Interviewer: The target is PhnG, a protein of the phosphonate C-P lyase system from Pseudomonadota, and the binder is an antibody Fv.

Target: MSERLLQVESSVEVNMKKTTSRNAWMAVLAHSPVSELEQQWASMPKPRFQWIRRPEHGAVMLRGCVGRTGMIFNLGEASVTRCTLQIETGEIGIAYVLGRGKRHAALAAVFDGLMQHEQRNGGDVFSSLIDRLQRRLDEQTRETTTQTFMSKVDFFMVGQGGGSK

Starting design: VH: QVQLQESGPGLVKPSETLSLTCSVSGASVKEYYWIWIRQPAGKGLEWIGRFPSPWLASYNPSLRSRVTMSVDTSKNQFSLKLTSVTAADTAVYYCAREDFDLDTGDTRTYWGQGTLVTVSS VL: DIQMTQSPATLSASVGDRVSITCRASQSINDRLAWYQQKPGKAPKLLIYKASSLESGVPSRFSGSGSGSEFTLTISSLQPDDFAIYYCQQHDLNTWTFGQGTKVEIK

Modelled complex:
Amino acid sequence: MSERLLQVESSVEVNMKKTTSRNAWMAVLAHSPVSELEQQWASMPKPRFQWIRRPEHGAVMLRGCVGRTGMIFNLGEASVTRCTLQIETGEIGIAYVLGRGKRHAALAAVFDGLMQHEQRNGGDVFSSLIDRLQRRLDEQTRETTTQTFMSKVDFFMVGQGGGSK
Amino acid sequence: QVQLQESGPGLVKPSETLSLTCSVSGASVKEYYWIWIRQPAGKGLEWIGRFPSPWLASYNPSLRSRVTMSVDTSKNQFSLKLTSVTAADTAVYYCAREDFDLDTGDTRTYWGQGTLVTVSS
Amino acid sequence: DIQMTQSPATLSASVGDRVSITCRASQSINDRLAWYQQKPGKAPKLLIYKASSLESGVPSRFSGSGSGSEFTLTISSLQPDDFAIYYCQQHDLNTWTFGQGTKVEIK
């Protein structure tokens, strides 16, 4: 599956999203500080996993949009780190994170797999983590929007650049 | 260095419940998977289960219906209950810690000293 | 489930001998195999993890090799302290299986 398009939210209002969709929690995990993921990992039993694709660096094309419906233009390339793993109960975890943080990608992929497991089997440990991280991200977005109000450039990533290499 | 110490009754009557506790020092019980293993006299090692539940716990299928495992974070202990015991359950019981390294993908296991439980009338 | 078969069941040897114990898995377990040493009345002691990695504090005369479904523990020069029972153990899935053990005894 190709990488989901990432978009910088520039609207005056930010809706707090429920975290029941995989695309939503994957975005939360990718954009949260790795220290938050490390803290959760340190305080829990460490599930085993096997790599399908070890953390690898790549590049994606960033594109911008002028206004809400304006022309799409290329901003340049950004480094990404991606990985794929299978947790011991069978779920496939996937992560794409901006930058070169291999451990961030690994933790995000593990938590992606654990969210899928939780969705199937009940529980709220990882959905509570996602909700907490989403609230922190929403707070940061409001602070940034207040400082740079009414941004007219939307940012998004075109799917996985060279996704099949 | 993590240290594990099993404790419990040395003698249990048939048909009763065997209860064991593993006291943990040098690590927090909530941060790892924990394991119970047993060894009947003169026989090989038998895995009982890997905990915590309900997420990724797993149990020896031959024992699953009689086994309950639990964690007490306030005492930093984890426990095993085995119901409806018979003489065949007489063994040395070990607790162990599973350590999984995210970076390497390696799994290592650290064992306690073991405690003998005898099932006899 | 994954079965682990050790051979030989008993091995008689003298101090200074080079000895090898073989462990075979019923299916591939990659490198997810450990070797343990157990002396009478003691808990098993980890010697080798990840098929070939030596545990801290274990003498270098112990070595492990193999991957997939065939594994070997080697003691290059047997010492008096090495007479014990040796077990292999797999952890490829979220279950565990032990071999039946190999007793190394004085000839």
């Amino acid at each position: 599956m190709s990488e989901r398009l990432l978009q910088v939210e520039s609207s005056v209002e930010v809706n707090m999203k429920k975290t029941t969709s995989r695309n939503a929690w994957m975005a939360v995990l990718a954009h949260s500080p790795v220290s938050e993921l490390e803290q959760q990992w340190a305080s829990m039993p460490k599930p085993r996993f096997q790599w399908i694709r070890r953390p690898e660096h790549g590049a994606v094309m960033l594109r911008g949009c002028v206004g809400r419906t304006g022309m799409i233009f290329n901003l340049g390339e950004a480094s990404v780190t991606r990985c794929t793993l299978q947790i011991e109960t069978g779920e496939i975890g996937i992560a794409y994170v901006l930058g070169r943080g291999k451990r961030h990608a690994a933790l995000a992929a593990v938590f992606d797999g654990l969210m899928q497991h939780e969705q199937r089997n009940g529980g709220d440990v990882f959905s509570s983590l996602i909700d907490r991280l989403q609230r922190r991200l929403d707070e940061q977005t409001r602070e940034t929007t207040t400082q740079t109000f009414m941004s007219k450039v939307d940012f998004f990533m075109v799917g996985q650049g060279g996704g099949s290499k | 260095q993590v240290q594990l110490q099993e404790s419990g009754p040395g003698l249990v009557k048939p048909s009763e419940t065997l209860s064991l506790t593993c006291s943990v020092s040098g690590a927090s019980v909530k941060e790892y998977y924990w394991i119970w293993i047993r060894q009947p006299a003169g026989k090989g090692l038998e895995w009982i289960g890997r905990f915590p539940s309900p997420w990724l716990a797993s149990y020896n299928p031959s024992l699953r219906s009689r086994v309950t495992m639990s964690v007490d974070t306030s005492k930093n202990q984890f426990s095993l209950k085995l119901t409806s015991v018979t003489a065949a359950d007489t063994a040395v019981y070990y607790c162990a810690r599973e350590d999984f390294d995210l970076d390497t993908g390696d799994t290592r296991t650290y064992w306690g000293q073991g405690t003998l439980v005898t099932v006899s009338s | 489930d994954i079965q682990m078969t050790q051979s030989p069941a008993t091995l008689s040897a003298s101090v200074g001998d080079r000895v090898s114990i073989t462990c075979r898995a019923s299916q591939s377990i990659n490198d997810r195999l450990a070797w343990y040493q157990q002396k009478p009345g003691k808990a098993p002691k980890l010697l080798i993890y990840k098929a070939s990695s030596l545990e801290s504090g274990v003498p270098s005369r112990f070595s492990g090799s193999g991957s997939g479904s065939e594994f070997t523990l080697t003691i290059s020069s047997l010492q008096p302290d090495d007479f014990a029972i040796y077990y292999c153990q797999q952890h490829d899935l979220n279950t565990w299986t032990f071999g039946q053990g190999t007793k190394v005894e004085i000839k």

How does it sit?

Designer: Antibody residues are marked HC (heavy chain) or LC (light chain), numbered sequentially along each; unmarked residues are the target's. HC Tyr33 lies along Pro45, Lys46 and Pro47, while HC Phe100 and HC Leu102 rest against Trp41 and Phe49. Salt bridges join HC Glu98 to Arg48, HC Arg50 to Glu88, and HC Asp103 to Arg103. All structures and outcomes here come from a structural model, so they are plausible but unmeasured.

Interviewer: What does HC Y32F + HC D103N do?

Designer: It is predicted to weaken binding. HC residue 32 only grazes Met44 and Pro45 either way. Neutral HC Asn103 gives up the salt bridge to Arg103 with no close contact in exchange, which may explain the loss.

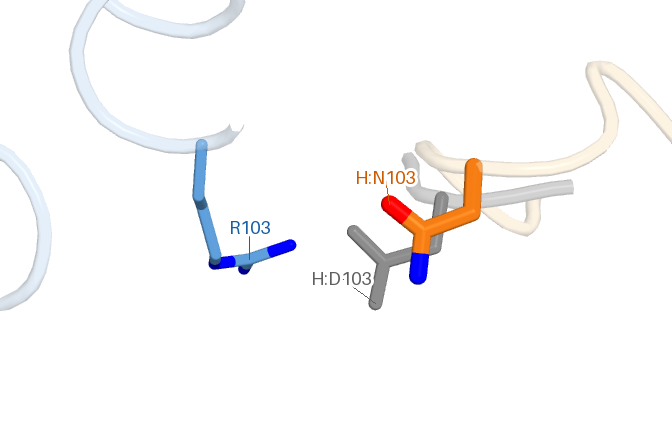
HC D103N beside Arg103, with the old side chain gray, the new one orange and target residues blue. These views use one predicted model apiece and draw its polar contacts as dashes; the text counts only contacts that most of the models share.

Interviewer: And HC Y32M + HC Y33K?

Designer: This is predicted to weaken binding greatly. HC Met32 loses touch with the target. HC Lys33 bonds to Glu88 and the Lys46 backbone, but replaces the ring's packing on the proline-rich loop and puts positive charge near Arg48, probably a poor trade.

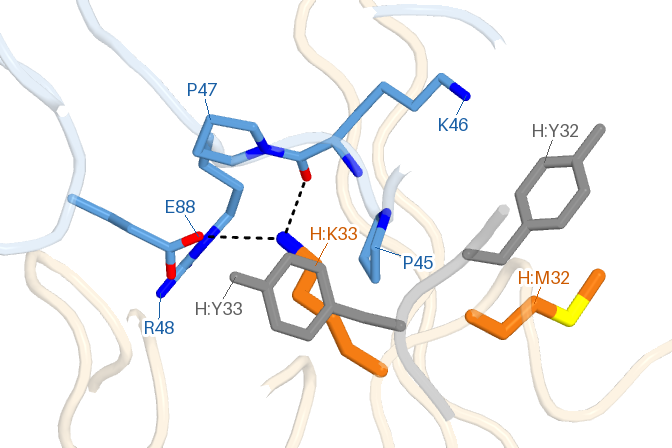
HC Y33K and HC Y32M with Pro45, Lys46, Pro47, Arg48 and Glu88.

Interviewer: What about HC Y32V + HC L56S?

Designer: Binding is predicted to weaken sharply. Neither new residue holds a steady contact, whereas HC Leu56 sits against Pro47, Glu88 and Thr89. Serine may be too small and polar to replace it, though either mutation could be responsible.

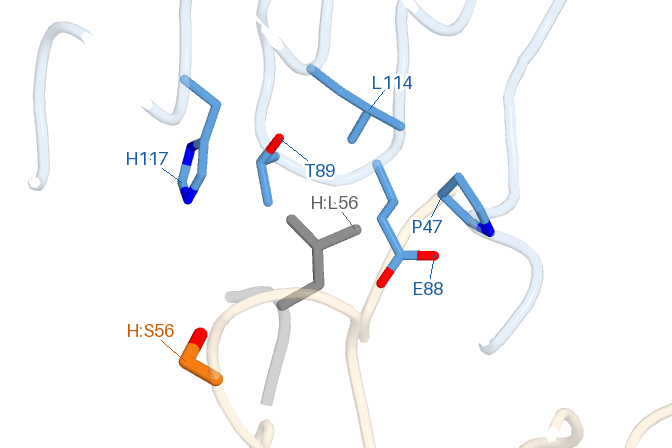
HC L56S near Pro47, Glu88 and Thr89.

Interviewer: How does HC R50S + HC L56I fare?

Designer: It is predicted to weaken binding severely, and the model finds no reliable placement. Serine cannot reproduce the HC Arg50 salt bridge to Glu88, and isoleucine branches closer to the backbone than leucine. Either might matter.

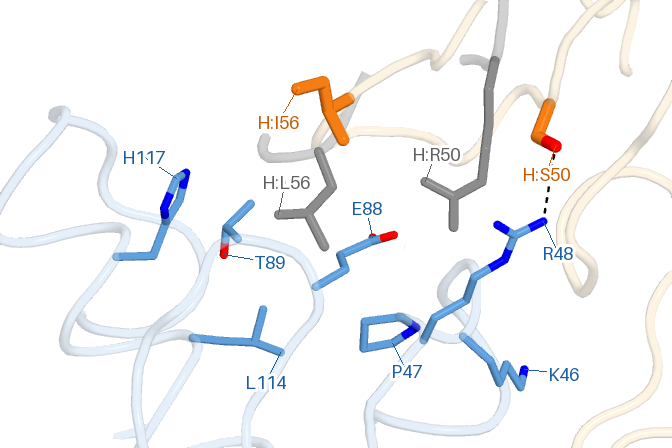
HC L56I and HC R50S near Pro47, Arg48, Glu88 and Thr89.

Interviewer: What happens with HC P52G + LC D92Y?

Designer: The pair is predicted to strengthen binding and becomes the parent sequence. LC Tyr92 lies against Gln50, which the aspartate only brushes. HC Gly52 eases off Pro45, and the LC Thr95 backbone gains a hydrogen bond to Arg48. The ring's broad surface and glycine's flexibility could both help.

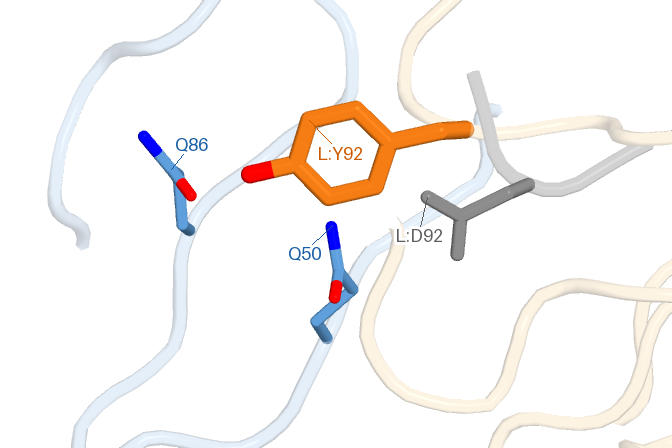
LC D92Y beside Gln50 and Gln86.

Interviewer: On that parent sequence, what does HC F100Y + LC N30D do?

Designer: It is predicted to weaken binding substantially. HC Tyr100 bonds to the Phe49 backbone but loses the phenylalanine's contact with Trp41. LC Asp30 loses the asparagine's hydrogen bond to Gln50, perhaps because a carboxylate cannot donate one.

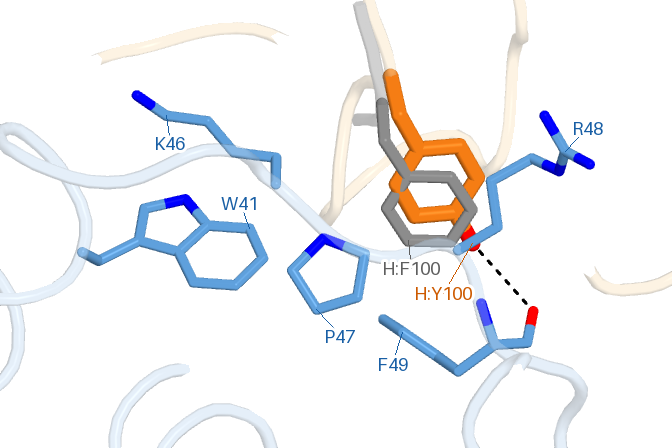
HC F100Y among Trp41, Arg48 and Phe49.

Interviewer: And HC E31L + HC Y33D?

Designer: This variant is predicted to weaken binding drastically, with no dependable bound arrangement. In the parent sequence, HC Glu31 contacts Ser43 and Lys46, and HC Tyr33 covers Pro45 through Pro47. A short, charged aspartate seems a poor substitute for that ring.

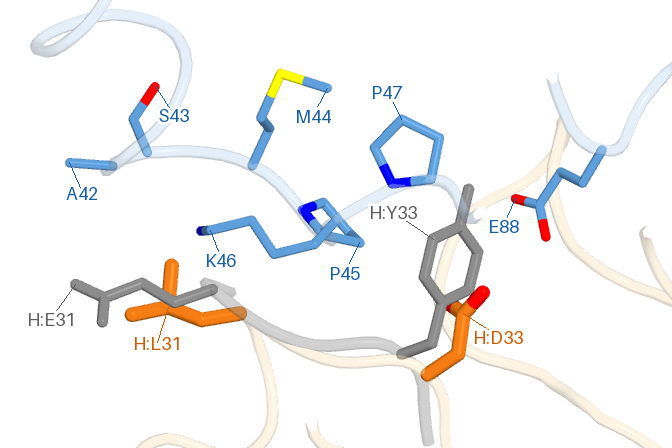
HC E31L and HC Y33D near Ser43, Pro45, Lys46 and Pro47.

Interviewer: What of LC L93I + LC T95L?

Designer: Together they are predicted to weaken binding. LC Ile93 keeps the backbone hydrogen bond to Arg48 but loses the leucine's contact with Glu88. LC Leu95 loses its backbone bond to Arg48, suggesting that these side chains influence how the loop sits.

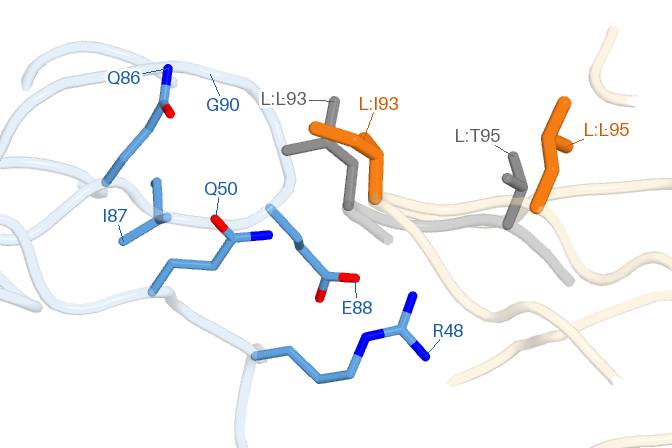
LC L93I and LC T95L near Arg48 and Glu88.

Interviewer: How about HC G105Q + LC H91S?

Designer: That is predicted to strengthen binding, and both mutations join the parent sequence. Where glycine hardly reaches, HC Gln105 lies against Phe49 and Trp51 and hydrogen-bonds to the latter, plausibly filling unused space. LC Ser91 retains the backbone bond to Arg48, while HC Tyr33 and LC Asn94 gain hydrogen bonds to Glu88.

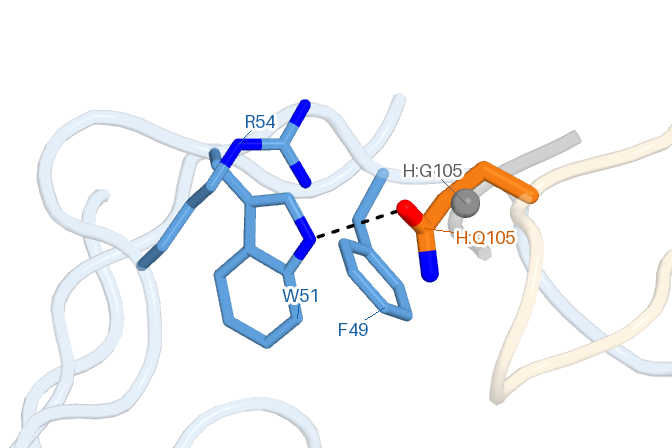
HC G105Q beside Phe49, Trp51 and Arg54.

Interviewer: What does HC P54V + HC F100P do?

Designer: Binding is predicted to weaken greatly. HC Val54 loses a faint contact with Val125. HC Phe100 spans Lys46 through Phe49, but proline keeps only Lys46. Proline also constrains the backbone, so the cost may lie in loop shape.

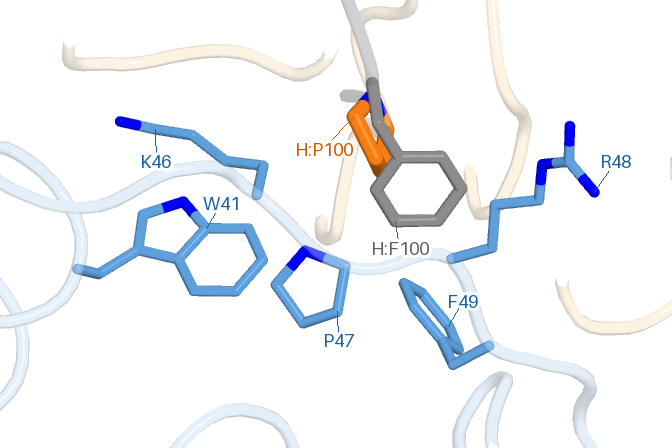
HC F100P near Lys46, Pro47, Arg48 and Phe49.

Interviewer: And HC Y33H + HC S53T?

Designer: Predicted binding is essentially unchanged, so the parent sequence stays. HC His33 loses Pro47 and Glu88 but still covers Pro45 and Lys46, and bonds to the Lys46 backbone. HC Thr53 moves closer to Pro45. A smaller ring appears adequate in this pairing.

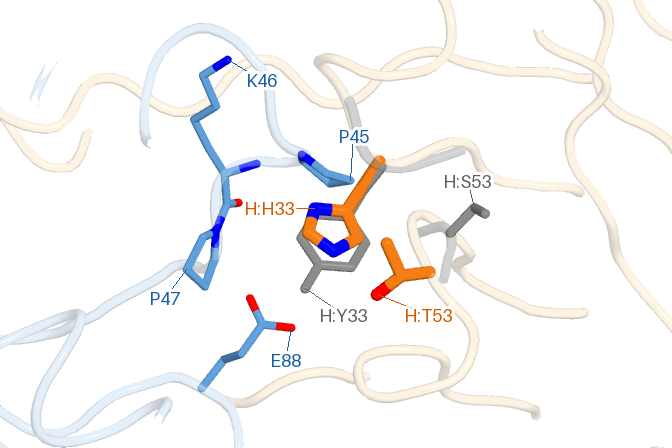
HC Y33H and HC S53T with Pro45, Lys46, Pro47 and Glu88.

Interviewer: What about HC S53V + HC E98D?

Designer: This is predicted to weaken binding. HC Val53, like serine, just skims Pro45. The shorter HC Asp98 keeps the salt bridge to Arg48 but no longer lies against it, and LC Leu93 and LC Thr95 lose their backbone bonds to that arginine. Glutamate's reach may position Arg48 for those partners.

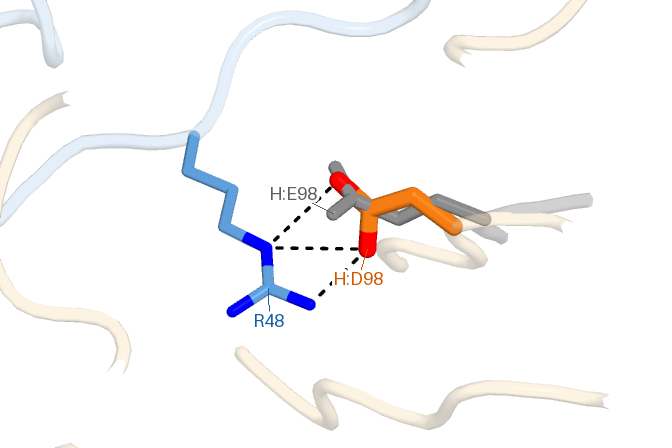
HC E98D beside Arg48.

Interviewer: How does HC G52F + HC T107K come out?

Designer: It is predicted to weaken binding severely, leaving no trustworthy docking. The original residues make only light contact, with Pro45 and Arg48 respectively. Phenylalanine may crowd its site, and lysine may repel Arg48.

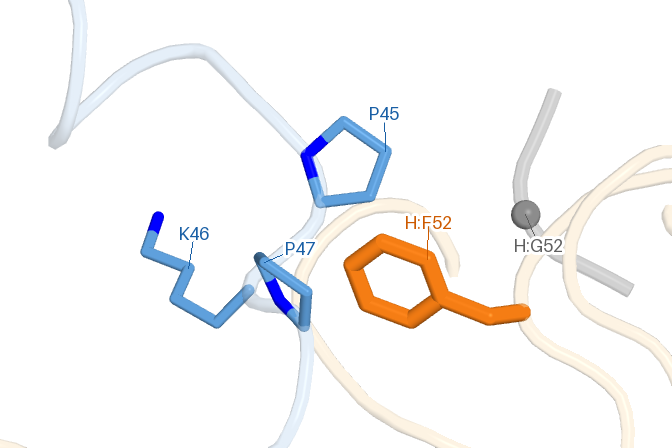
HC G52F near Pro45, Lys46 and Pro47.

Interviewer: And HC G52V + LC N94S?

Designer: Binding is predicted to weaken markedly. LC Ser94 preserves the asparagine's contacts with Glu88. HC Val52 presses on Pro45, while HC Tyr33 loses that proline and HC Glu31 loses Ser43 and Lys46. Bulk at HC position 52 may displace its neighbours.

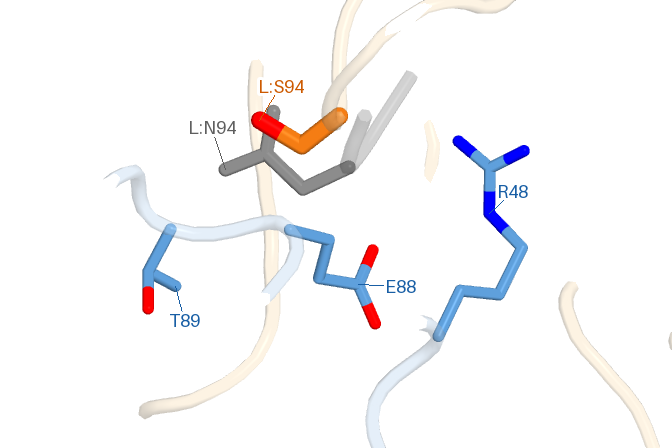
LC N94S near Arg48, Glu88 and Thr89.

Interviewer: What does HC K30S + HC D103M do?

Designer: It is predicted to strengthen binding and becomes the parent sequence. HC Ser30 keeps the lysine's glancing contacts with Ser43 through Pro45. HC Met103 trades the salt bridge for packing against Lys102 and Arg103, whose long carbon stems may suit methionine. HC Trp55 shifts toward His117, Gly122 and Gly123, and HC Gln105 loses its hydrogen bond to Trp51.

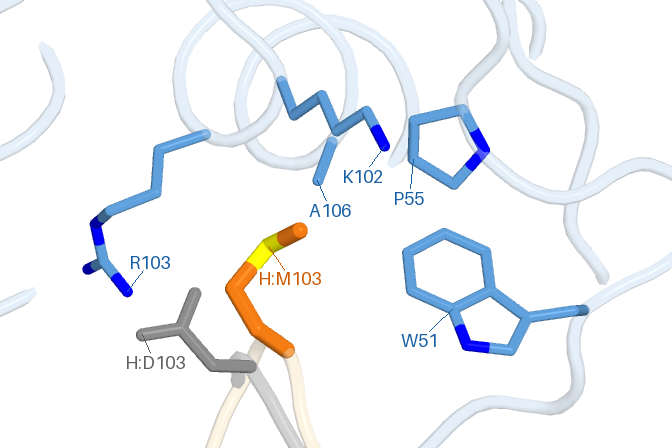
HC D103M near Trp51, Lys102 and Arg103.

Interviewer: What about HC F100S + LC Y92R?

Designer: Predicted binding stays about level, and the parent sequence is retained. HC Ser100 gives up the ring's packing along Lys46 through Phe49, and LC Arg92 loses the tyrosine's grip on Gln50. New hydrogen bonds from HC Met103 to Trp51 and HC Gln105 to Phe49 may compensate, but the contacts don't fully explain this tolerance.

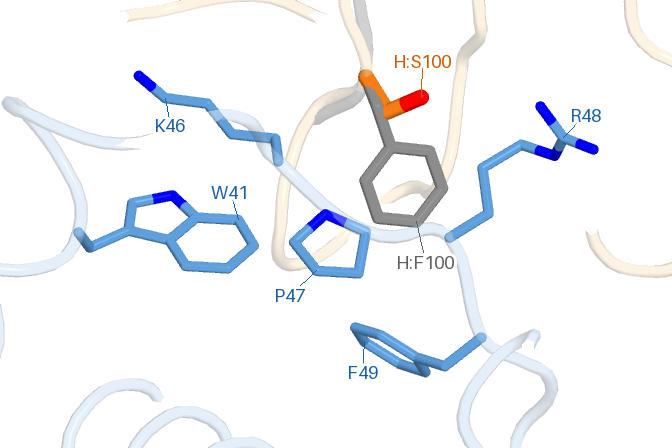
HC F100S near Lys46, Pro47, Arg48 and Phe49.

Interviewer: Which design is best overall?

Designer: The one carrying HC K30S + HC P52G + HC D103M + HC G105Q + LC H91S + LC D92Y. It is predicted to bind far more strongly than the starting design, with a confidently modelled interface.

Final design: VH: QVQLQESGPGLVKPSETLSLTCSVSGASVSEYYWIWIRQPAGKGLEWIGRFGSPWLASYNPSLRSRVTMSVDTSKNQFSLKLTSVTAADTAVYYCAREDFDLMTQDTRTYWGQGTLVTVSS VL: DIQMTQSPATLSASVGDRVSITCRASQSINDRLAWYQQKPGKAPKLLIYKASSLESGVPSRFSGSGSGSEFTLTISSLQPDDFAIYYCQQSYLNTWTFGQGTKVEIK

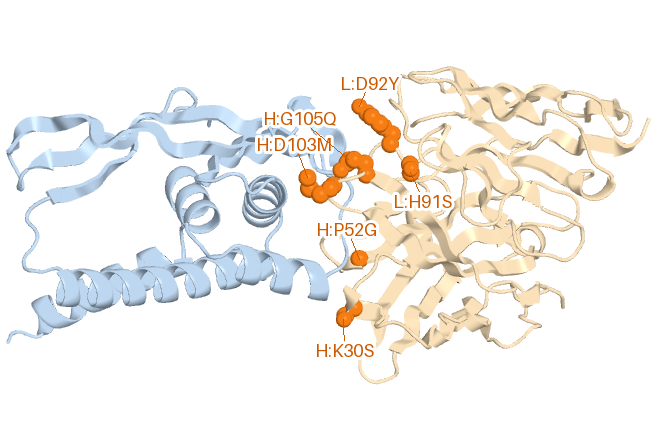
The whole final complex, with the target pale blue, the binder pale orange and side chains that differ from the start as orange spheres.

Interviewer: So what does this target want from a binder?

Designer: The predictions favor a close fit along Pro45 through Trp51. Arg48 is the hub, held by HC Glu98 and the backbones of LC Ser91, LC Leu93 and LC Thr95. Around it, they favor a ring at HC 33, glycine at HC 52, leucine at HC 56, arginine at HC 50 facing Glu88, and asparagine at LC 30 facing Gln50. HC Leu102 supplies hydrophobic contact with Trp41, Phe49, Ala106 and Leu107.

They also favor side chains that reach the surface: methionine at HC 103, glutamine at HC 105 and tyrosine at LC 92. The rings at LC 92 and HC 100 pack well, though they appear replaceable together.

The predictions disfavor lysine or aspartate at HC 33, bulk at HC 52, tyrosine or proline at HC 100, a shorter acid at HC 98, and extra positive charge near Arg48. Every mutation comes paired with another, so each single-position preference remains an inference.